User: The target is an antibiotic biosynthesis monooxygenase from Hyphomonas: MPCSGNPGCAMKSCRTGPKTRVCRSASTMRWCGTKGANAMIIVTGSVRTRPETAAELVALCRDHCARSRAEDGCIAHNVHADCDDPALLVFIEYWRDMNALKAHFALKESREFVKAARQLSAGGTRMRIFRAEEVKADA

The starting design is an 88-residue minibinder: MSFDIDFRSGNRKGAVSGLRGFIEVAQNGSLTEIEEASVFVLANLLPYLDDGDEKLIREIEKLKLSPEKRKLADEIVADLYRAVKSNQ

Structure prediction before any mutation:
Amino acid sequence: MPCSGNPGCAMKSCRTGPKTRVCRSASTMRWCGTKGANAMIIVTGSVRTRPETAAELVALCRDHCARSRAEDGCIAHNVHADCDDPALLVFIEYWRDMNALKAHFALKESREFVKAARQLSAGGTRMRIFRAEEVKADA
Amino acid sequence: MSFDIDFRSGNRKGAVSGLRGFIEVAQNGSLTEIEEASVFVLANLLPYLDDGDEKLIREIEKLKLSPEKRKLADEIVADLYRAVKSNQ
Repeated sequence: MPCSGNPGCAMKSCRTGPKTRVCRSASTMRWCGTKGANAMIIVTGSVRTRPETAAELVALCRDHCARSRAEDGCIAHNVHADCDDPALLVFIEYWRDMNALKAHFALKESREFVKAARQLSAGGTRMRIFRAEEVKADA
Repeated sequence: MSFDIDFRSGNRKGAVSGLRGFIEVAQNGSLTEIEEASVFVLANLLPYLDDGDEKLIREIEKLKLSPEKRKLADEIVADLYRAVKSNQ
């Protein structure tokens, strides 16, 4: 089922709160009234290859990205080799909201990827997570 | 808003420390801080949980929290138990 995150308009604006629009009450400038209500989530991550397992790790990472791109709420998920440090693989991911990212991490396949990637890597994994709003260029 | 998560360990000792950190954040932190801590747990600890962690998971389950915090904590508790079972 290609149920896109946006039909999540039934499930609503990234927010799983009761009635998404209940934030309409006067004293409820809560989530709806704040900046960041439309913030996306950006994840950057890295893993370092070892010569003896590098090809296997790259293949595993590419498979993980392909699988992740099919997940609800995944806007983009790609892995890149650092031009100045070929042993360093860098993930750049865009997620609709924090709930989509949490669901991604909870998947069995994601947990299996993390363990396998660490076994194949030289260590030194790192991850950064950002709440971000795209700055639009005016037309 | 942005936050940086840097995990140095992906093993059982890291998982125990992370779950205790989550408990502290759940009790004393803002809703945003709980959300961030839960992402930490899911991203870095979940793959390494086992049945030895159930005591701490039950501790999270029993925390007295505001309704919004309780909702977030319950979501993570469900994921924690699921991971314990499937990681066996």

How does it sit?

Advisor: Every structure and binding outcome here is computed rather than measured. The binder's helix 2 lies across the target's helices, with V39, L42 and A43 against target F105 and E35 forming a salt bridge to target R131. Helix 4 reaches target A106 and R111, while the binder's N-terminal loop pairs its backbone with the target strand from M127 to R131.

User: The first step is I5D+E35D. I5 hydrogen-bonds through its backbone to target M127 and packs against target I129; E35 touches target M98 and pairs with R131. Is this neutral for binding?

Advisor: No, it's predicted to be highly detrimental, and no reliable binding arrangement emerges. A charge beside the hydrophobic target I129 may be costly, but the two changes can't be separated.

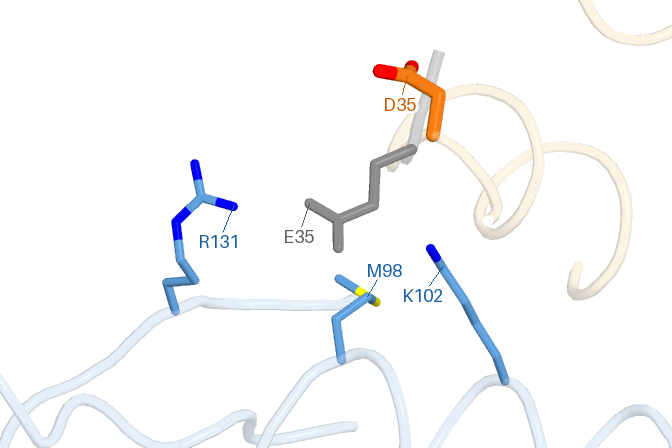
E35D near target M98, K102 and R131, with the old side chain gray, the new one orange and target residues blue. Throughout, dashed lines are the polar contacts of just the one model drawn; the discussion ignores those that don't recur across predictions.

User: Back on the starting sequence, take T32Q+S86E. T32 in helix 2 grazes target R131, and S86 in helix 4 hydrogen-bonds to target R111. Would this be affinity-maturing?

Advisor: Yes, it's predicted to mature affinity, and it becomes the parent sequence. Q32 rests against target R131 and E86 forms a salt bridge with target R111, while the binder's S2 and D4 lose their strand contacts. Longer reach and complementary charge plausibly help, though neither change is tested alone.

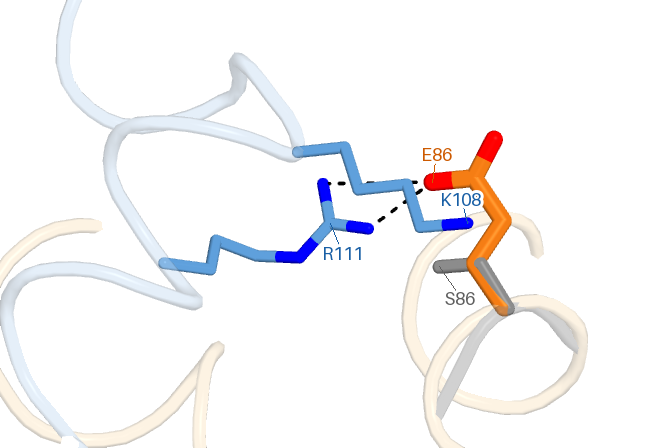
S86E with target K108 and R111.

User: E35 lies against target M98 and pairs with R131, and A43 touches target F105 and M127. Good or bad for binding: E35M+A43V?

Advisor: Very bad, by prediction. M35 keeps target M98 but has no charge for R131, which the binder's Q32 and E36 also release. V43 touches the same residues as before. Lost charge pairing or crowding by the branched valine could be responsible.

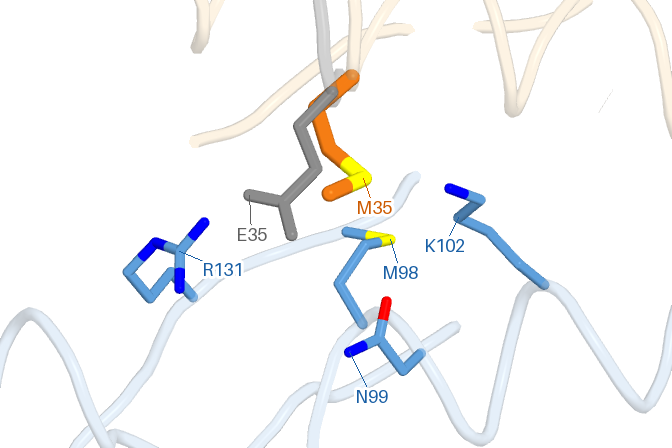
E35M among target M98, N99, K102 and R131.

User: E36 in helix 2 leans on target R131 and forms a salt bridge with it. Is E36D neutral?

Advisor: No, it's predicted to be beneficial, and it joins the parent sequence. D36 keeps the bridge, while the binder's E35 gains one to target K102 and L42 meets target F105. The shorter acid may let the helix settle more snugly.

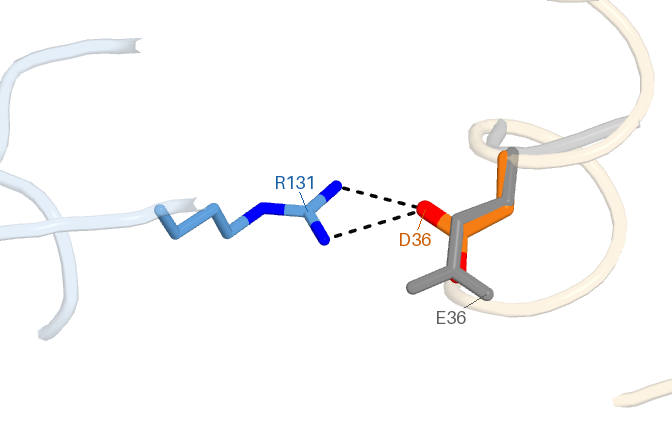
E36D beside target R131, with the old binder laid onto the new pose.

User: E68 in helix 4 has no lasting contact with the target. Would E68L mature affinity?

Advisor: No, predicted affinity stays about flat, so the parent sequence stands. L68 finds no partner either, which probably explains the indifference, although the binder's L42 slips off target F105.

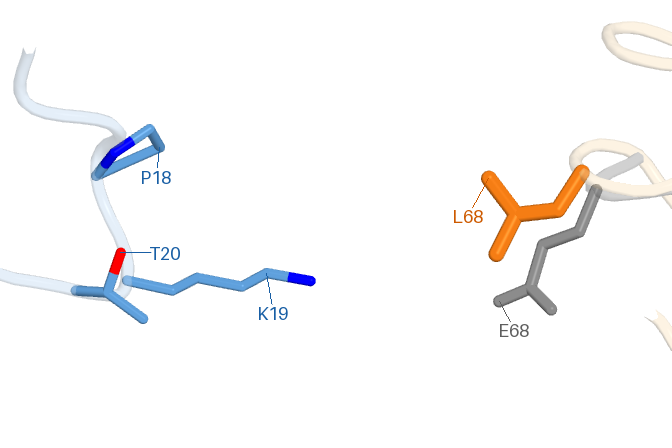
E68L with target P18, K19 and T20.

User: Y48 in helix 2 rests on target K115, and N87 in helix 4 just brushes target R111. Good or bad: Y48D+N87Y?

Advisor: Bad, in the prediction. The binder shifts, D48 pairs with target R118, and Y87 only skims target R111 and K115. The new salt bridge may not repay the lost aromatic packing, though either change could be at fault.

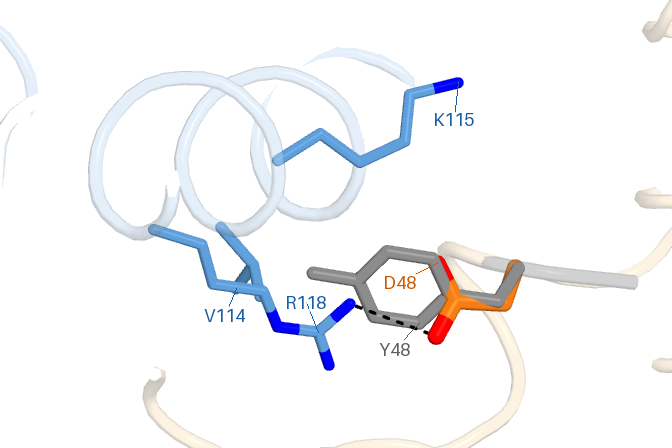
Y48D near target V114, K115 and R118.

User: G10, in a loop, grazes target R118, while P47 in helix 2 nestles against target R111, V114 and K115. Is G10R+P47W neutral?

Advisor: No, it's computed to be strongly detrimental. R10 finds no stable partner, and W47 lies on target V114 and R118. The binder moves, pulling V39 and F40 off target I129. Tryptophan may be too large for the proline's niche.

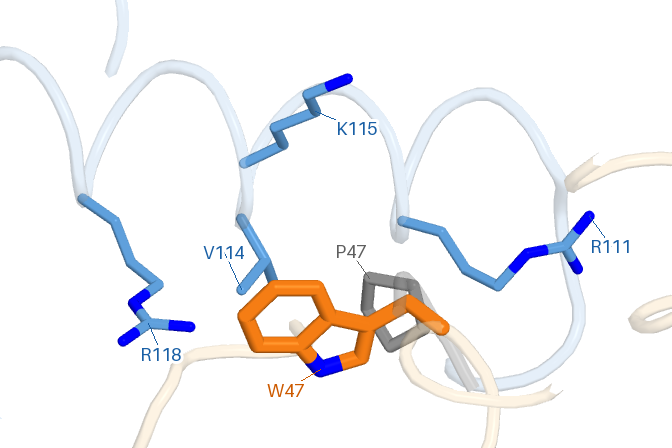
P47W among target R111, V114, K115 and R118.

User: In helix 4, E68 is free of the target and L72 hardly reaches target K102. Would E68V+L72R be affinity-maturing?

Advisor: No, it's expected to erode affinity. Neither new residue holds on to the target, yet the binder shifts, losing E35's bridge to target R131 and the packing on target I129. Since leucine is tolerated at 68, I suspect that replacing L72 disturbs the binder's own packing, but that isn't isolated.

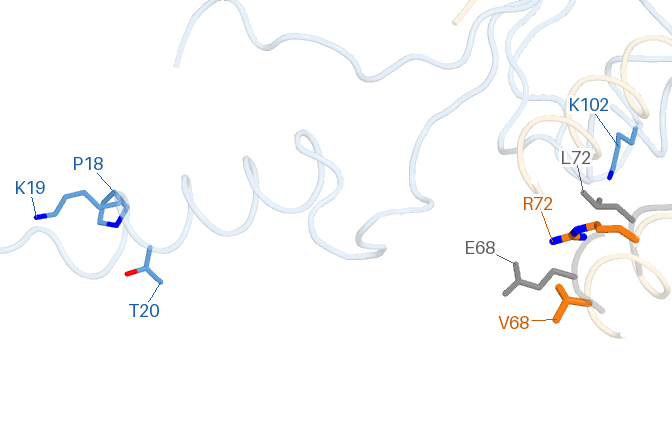
E68V+L72R with target P18, K19, T20 and K102.

User: D36 has its salt bridge to target R131. Good or bad: D36A?

Advisor: Very bad, as modelled. A36 makes no lasting contact, the binder shifts, and its F40 leaves target I129. As this is a single change, it strongly suggests that an acid at 36 anchors this end of the helix.

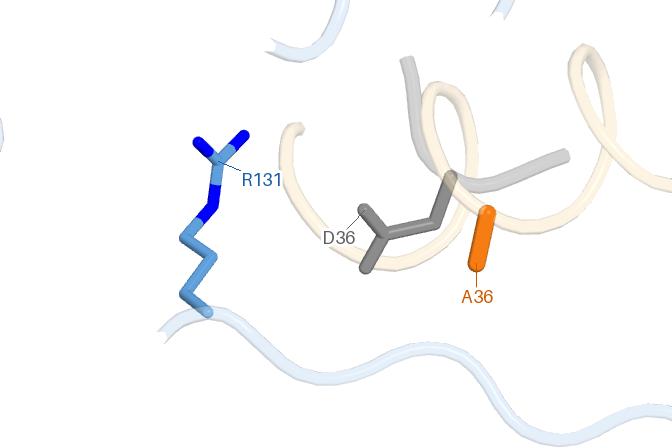
D36A beside target R131.

User: A83 in helix 4 sits against target R111. Is A83E neutral?

Advisor: No, it's predicted to be severely detrimental. E83 does form a salt bridge with target R111, but the binder moves, E35 loses target K102, and L46 loses target A106. The spot probably has room only for a small side chain, however well the charges match.

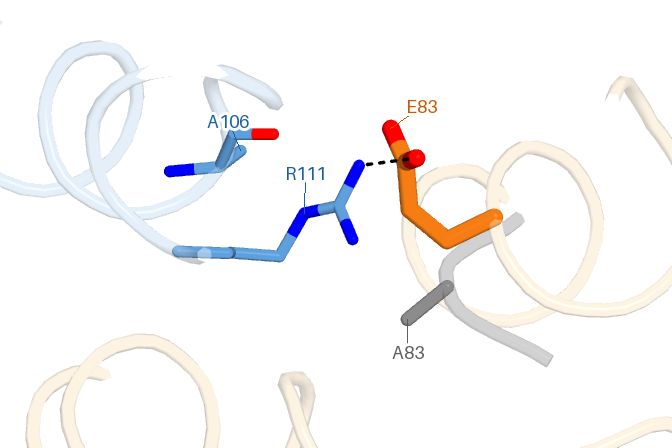
A83E near target A106 and R111.

User: E35 now touches target M98 and bridges K102 and R131, while Y48 lies on target K115. Would E35W+Y48Q mature affinity?

Advisor: No, predicted affinity erodes sharply. W35 retains only target M98, and Q48 merely grazes target R118. Giving up two salt bridges and an aromatic contact together likely weakens both ends of helix 2.

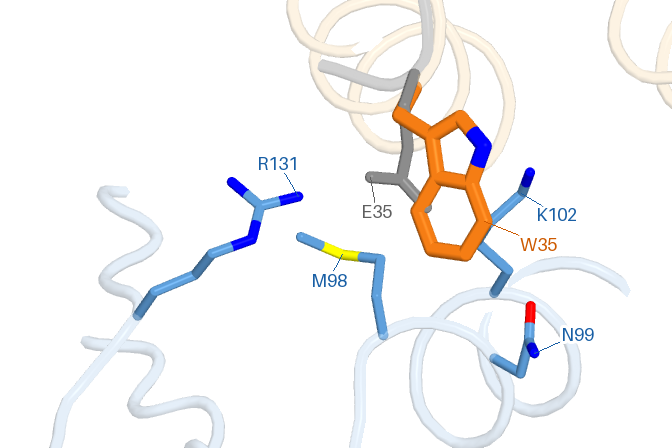
E35W among target M98, N99, K102 and R131.

User: E86 pairs with target R111. Good or bad: E86D?

Advisor: Neither good nor bad, by prediction, so E86 stays. D86 keeps the bridge and also touches target K108. The charge seems to matter more here than the length.

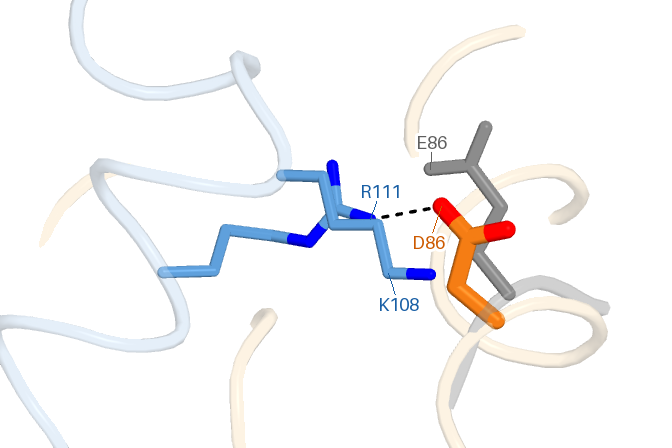
E86D with target K108 and R111.

User: Take P47E+E86A, where P47 fits against target R111, V114 and K115, and E86 bridges to R111. Is that neutral?

Advisor: No, it's predicted to be very detrimental. E47 only brushes target R111 and K115, A86 has no steady partner, and the shifted binder loses packing on target F105 and M127. An added acid apparently can't replace a close fit and an established salt bridge, though the share of each loss is unclear.

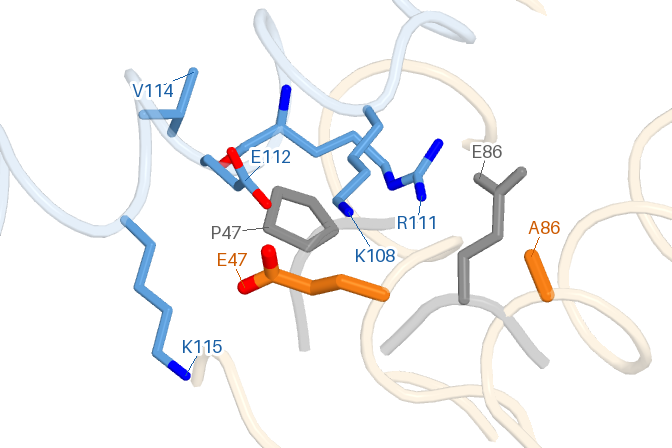
P47E+E86A with target K108, R111, E112, V114 and K115.

User: V39 in helix 2 is surrounded by target M98, L101, K102, F105 and I129, while N87 skims target R111. Would V39Y+N87S be affinity-maturing?

Advisor: No, predicted affinity falls steeply, and the binder has no convincing placement. Tyrosine probably overfills the valine's pocket, though a contribution from S87 can't be excluded.

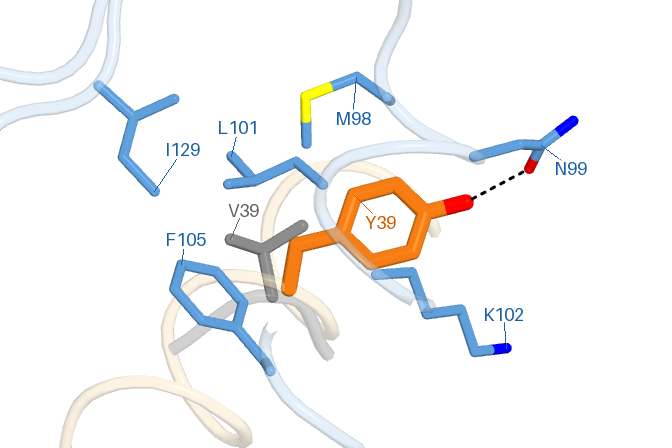
V39Y among target M98, N99, L101, K102, F105 and I129.

User: A43 sits against target F105 and M127, and R82 in helix 4 has no stable target contact. Good or bad: A43M+R82E?

Advisor: Very bad, according to the prediction. E82 remains unengaged. M43 reaches target I129 as well, but the binder shifts and its V39 and F40 lose that same residue. As with valine, extra bulk at 43 may wedge the surfaces apart, although both come with a second change.

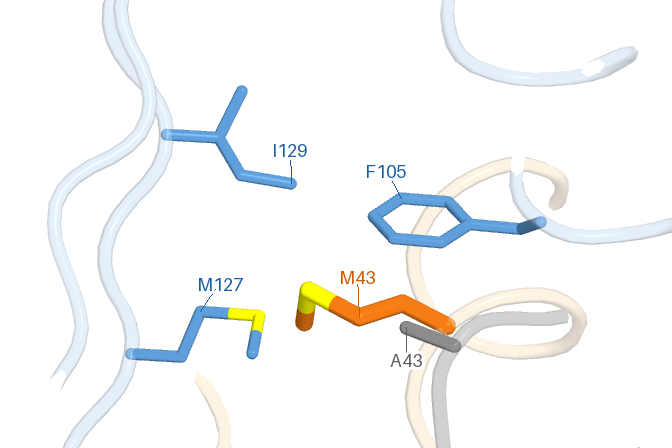
A43M against target F105, M127 and I129.

User: F40 in helix 2 covers target M127 and I129. Is F40M neutral?

Advisor: Yes, it's predicted to be roughly neutral, and F40 is retained. M40 gives up target M127 but keeps I129, so a flexible hydrophobic side chain seems able to stand in for the ring.

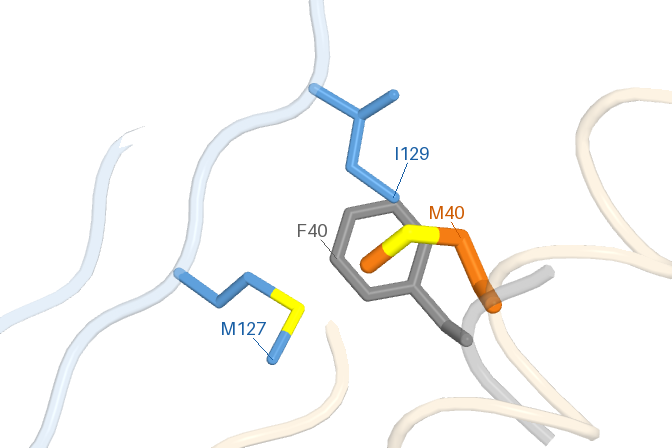
F40M beside target M127 and I129.

User: Consider E68D+L72P, with E68 making no steady contact and L72 just reaching target K102. Would it mature affinity?

Advisor: No, it's expected to erode affinity heavily. Neither new residue engages the target, but the binder shifts, with E35 leaving target K102 and L46 leaving target A106. Proline within a helix breaks backbone hydrogen bonding, so a distorted helix 4 is a plausible cause.

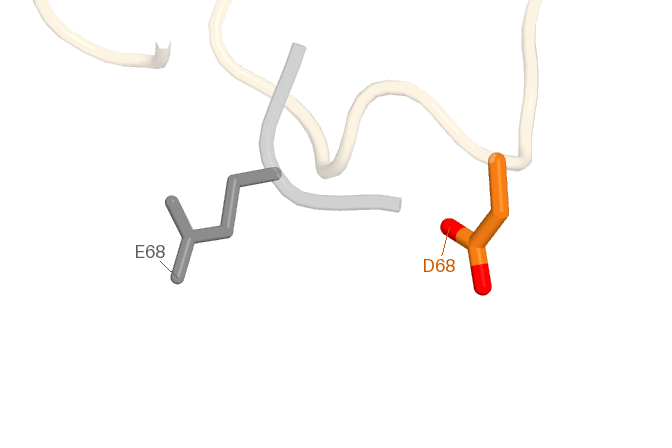
E68D, with the old binder laid onto the new pose and no target residue close enough to draw.

User: G10 grazes target R118, and Q32 now only lightly touches target K35 and R131. Good or bad: G10K+Q32R?

Advisor: Neither, in the prediction, and the parent sequence stays. K10 still only grazes target R118. R32 lies against target R131, where added packing may offset repulsion between the like charges.

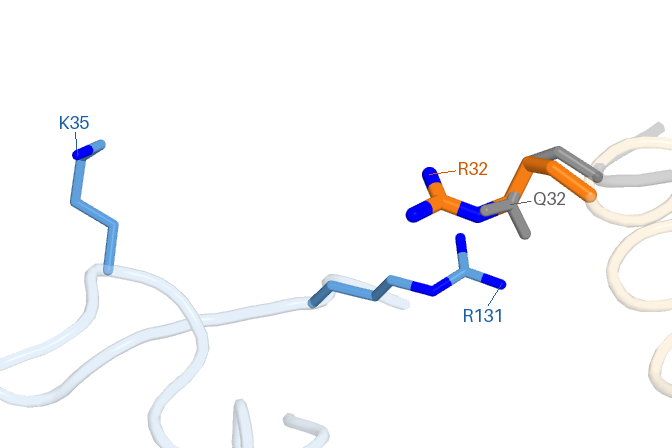
Q32R near target K35 and R131.

User: E35 touches target M98 and bridges K102 and R131, while L42 in helix 2 rests on target K102 and F105. Is E35D+L42Y neutral?

Advisor: No, it's predicted to be beneficial, and it becomes the parent sequence. D35 lets go of target M98 but keeps both bridges. Y42 extends its packing to target A106, and the binder's S38 gains a hydrogen bond to target K102. The broader ring and shorter acid may both contribute. E35D also appears in the first step, which points toward I5D as the trouble there, though the surrounding sequence differs.

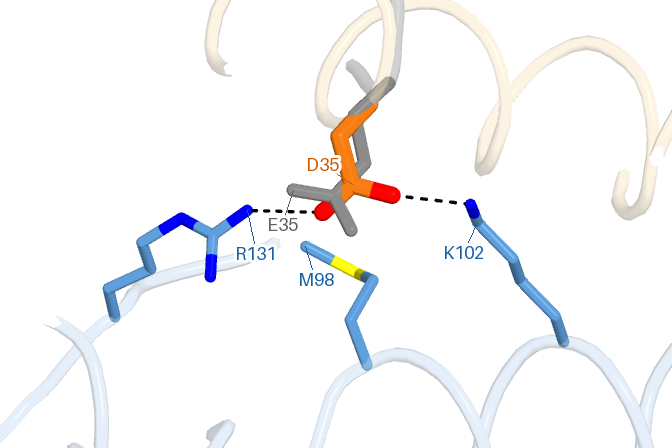
E35D with target M98, K102 and R131.

User: Which design is best overall?

Advisor: The one carrying T32Q+E35D+E36D+L42Y+S86E, which is predicted to bind far better than the start, with a confidently modelled interface: MSFDIDFRSGNRKGAVSGLRGFIEVAQNGSLQEIDDASVFVYANLLPYLDDGDEKLIREIEKLKLSPEKRKLADEIVADLYRAVKENQ

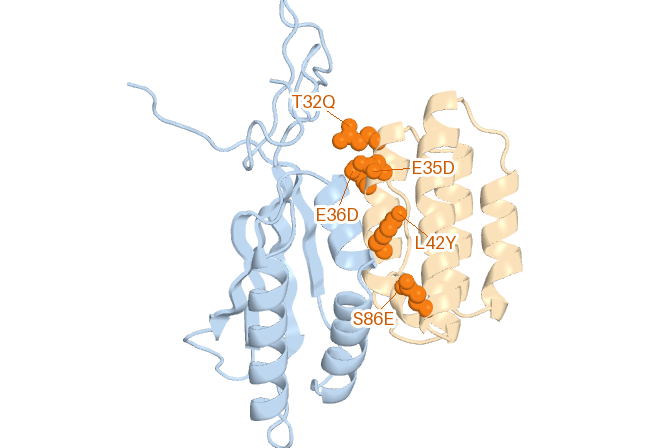
The final complex, with the target pale blue, the binder pale orange and side chains that differ from the start as orange spheres.

User: What does this target want from a binder?

Advisor: The predictions favor a closely fitted hydrophobic helix with acids flanking it. Binder positions 35 and 36 should be acidic to meet target K102 and R131, with aspartate at both in the best design. At 86, either acid serves for target R111.

Between them, the favored arrangement has V39 in the pocket formed by target M98, L101, F105 and I129, a sizeable hydrophobic residue at 40, tyrosine at 42 over target F105 and A106, and alanine at 43. L46, P47 and Y48 continue the contact along the target helix from A106 to K115, with a small residue at 83 against target R111.

The predictions argue against removing the acids, adding bulk at 39, 43, 47 or 83, and replacing P47, Y48 or L72, although much of that evidence comes from paired changes. Above all, avoid gaining a salt bridge or an extra contact at the cost of moving helix 2 out of its seat.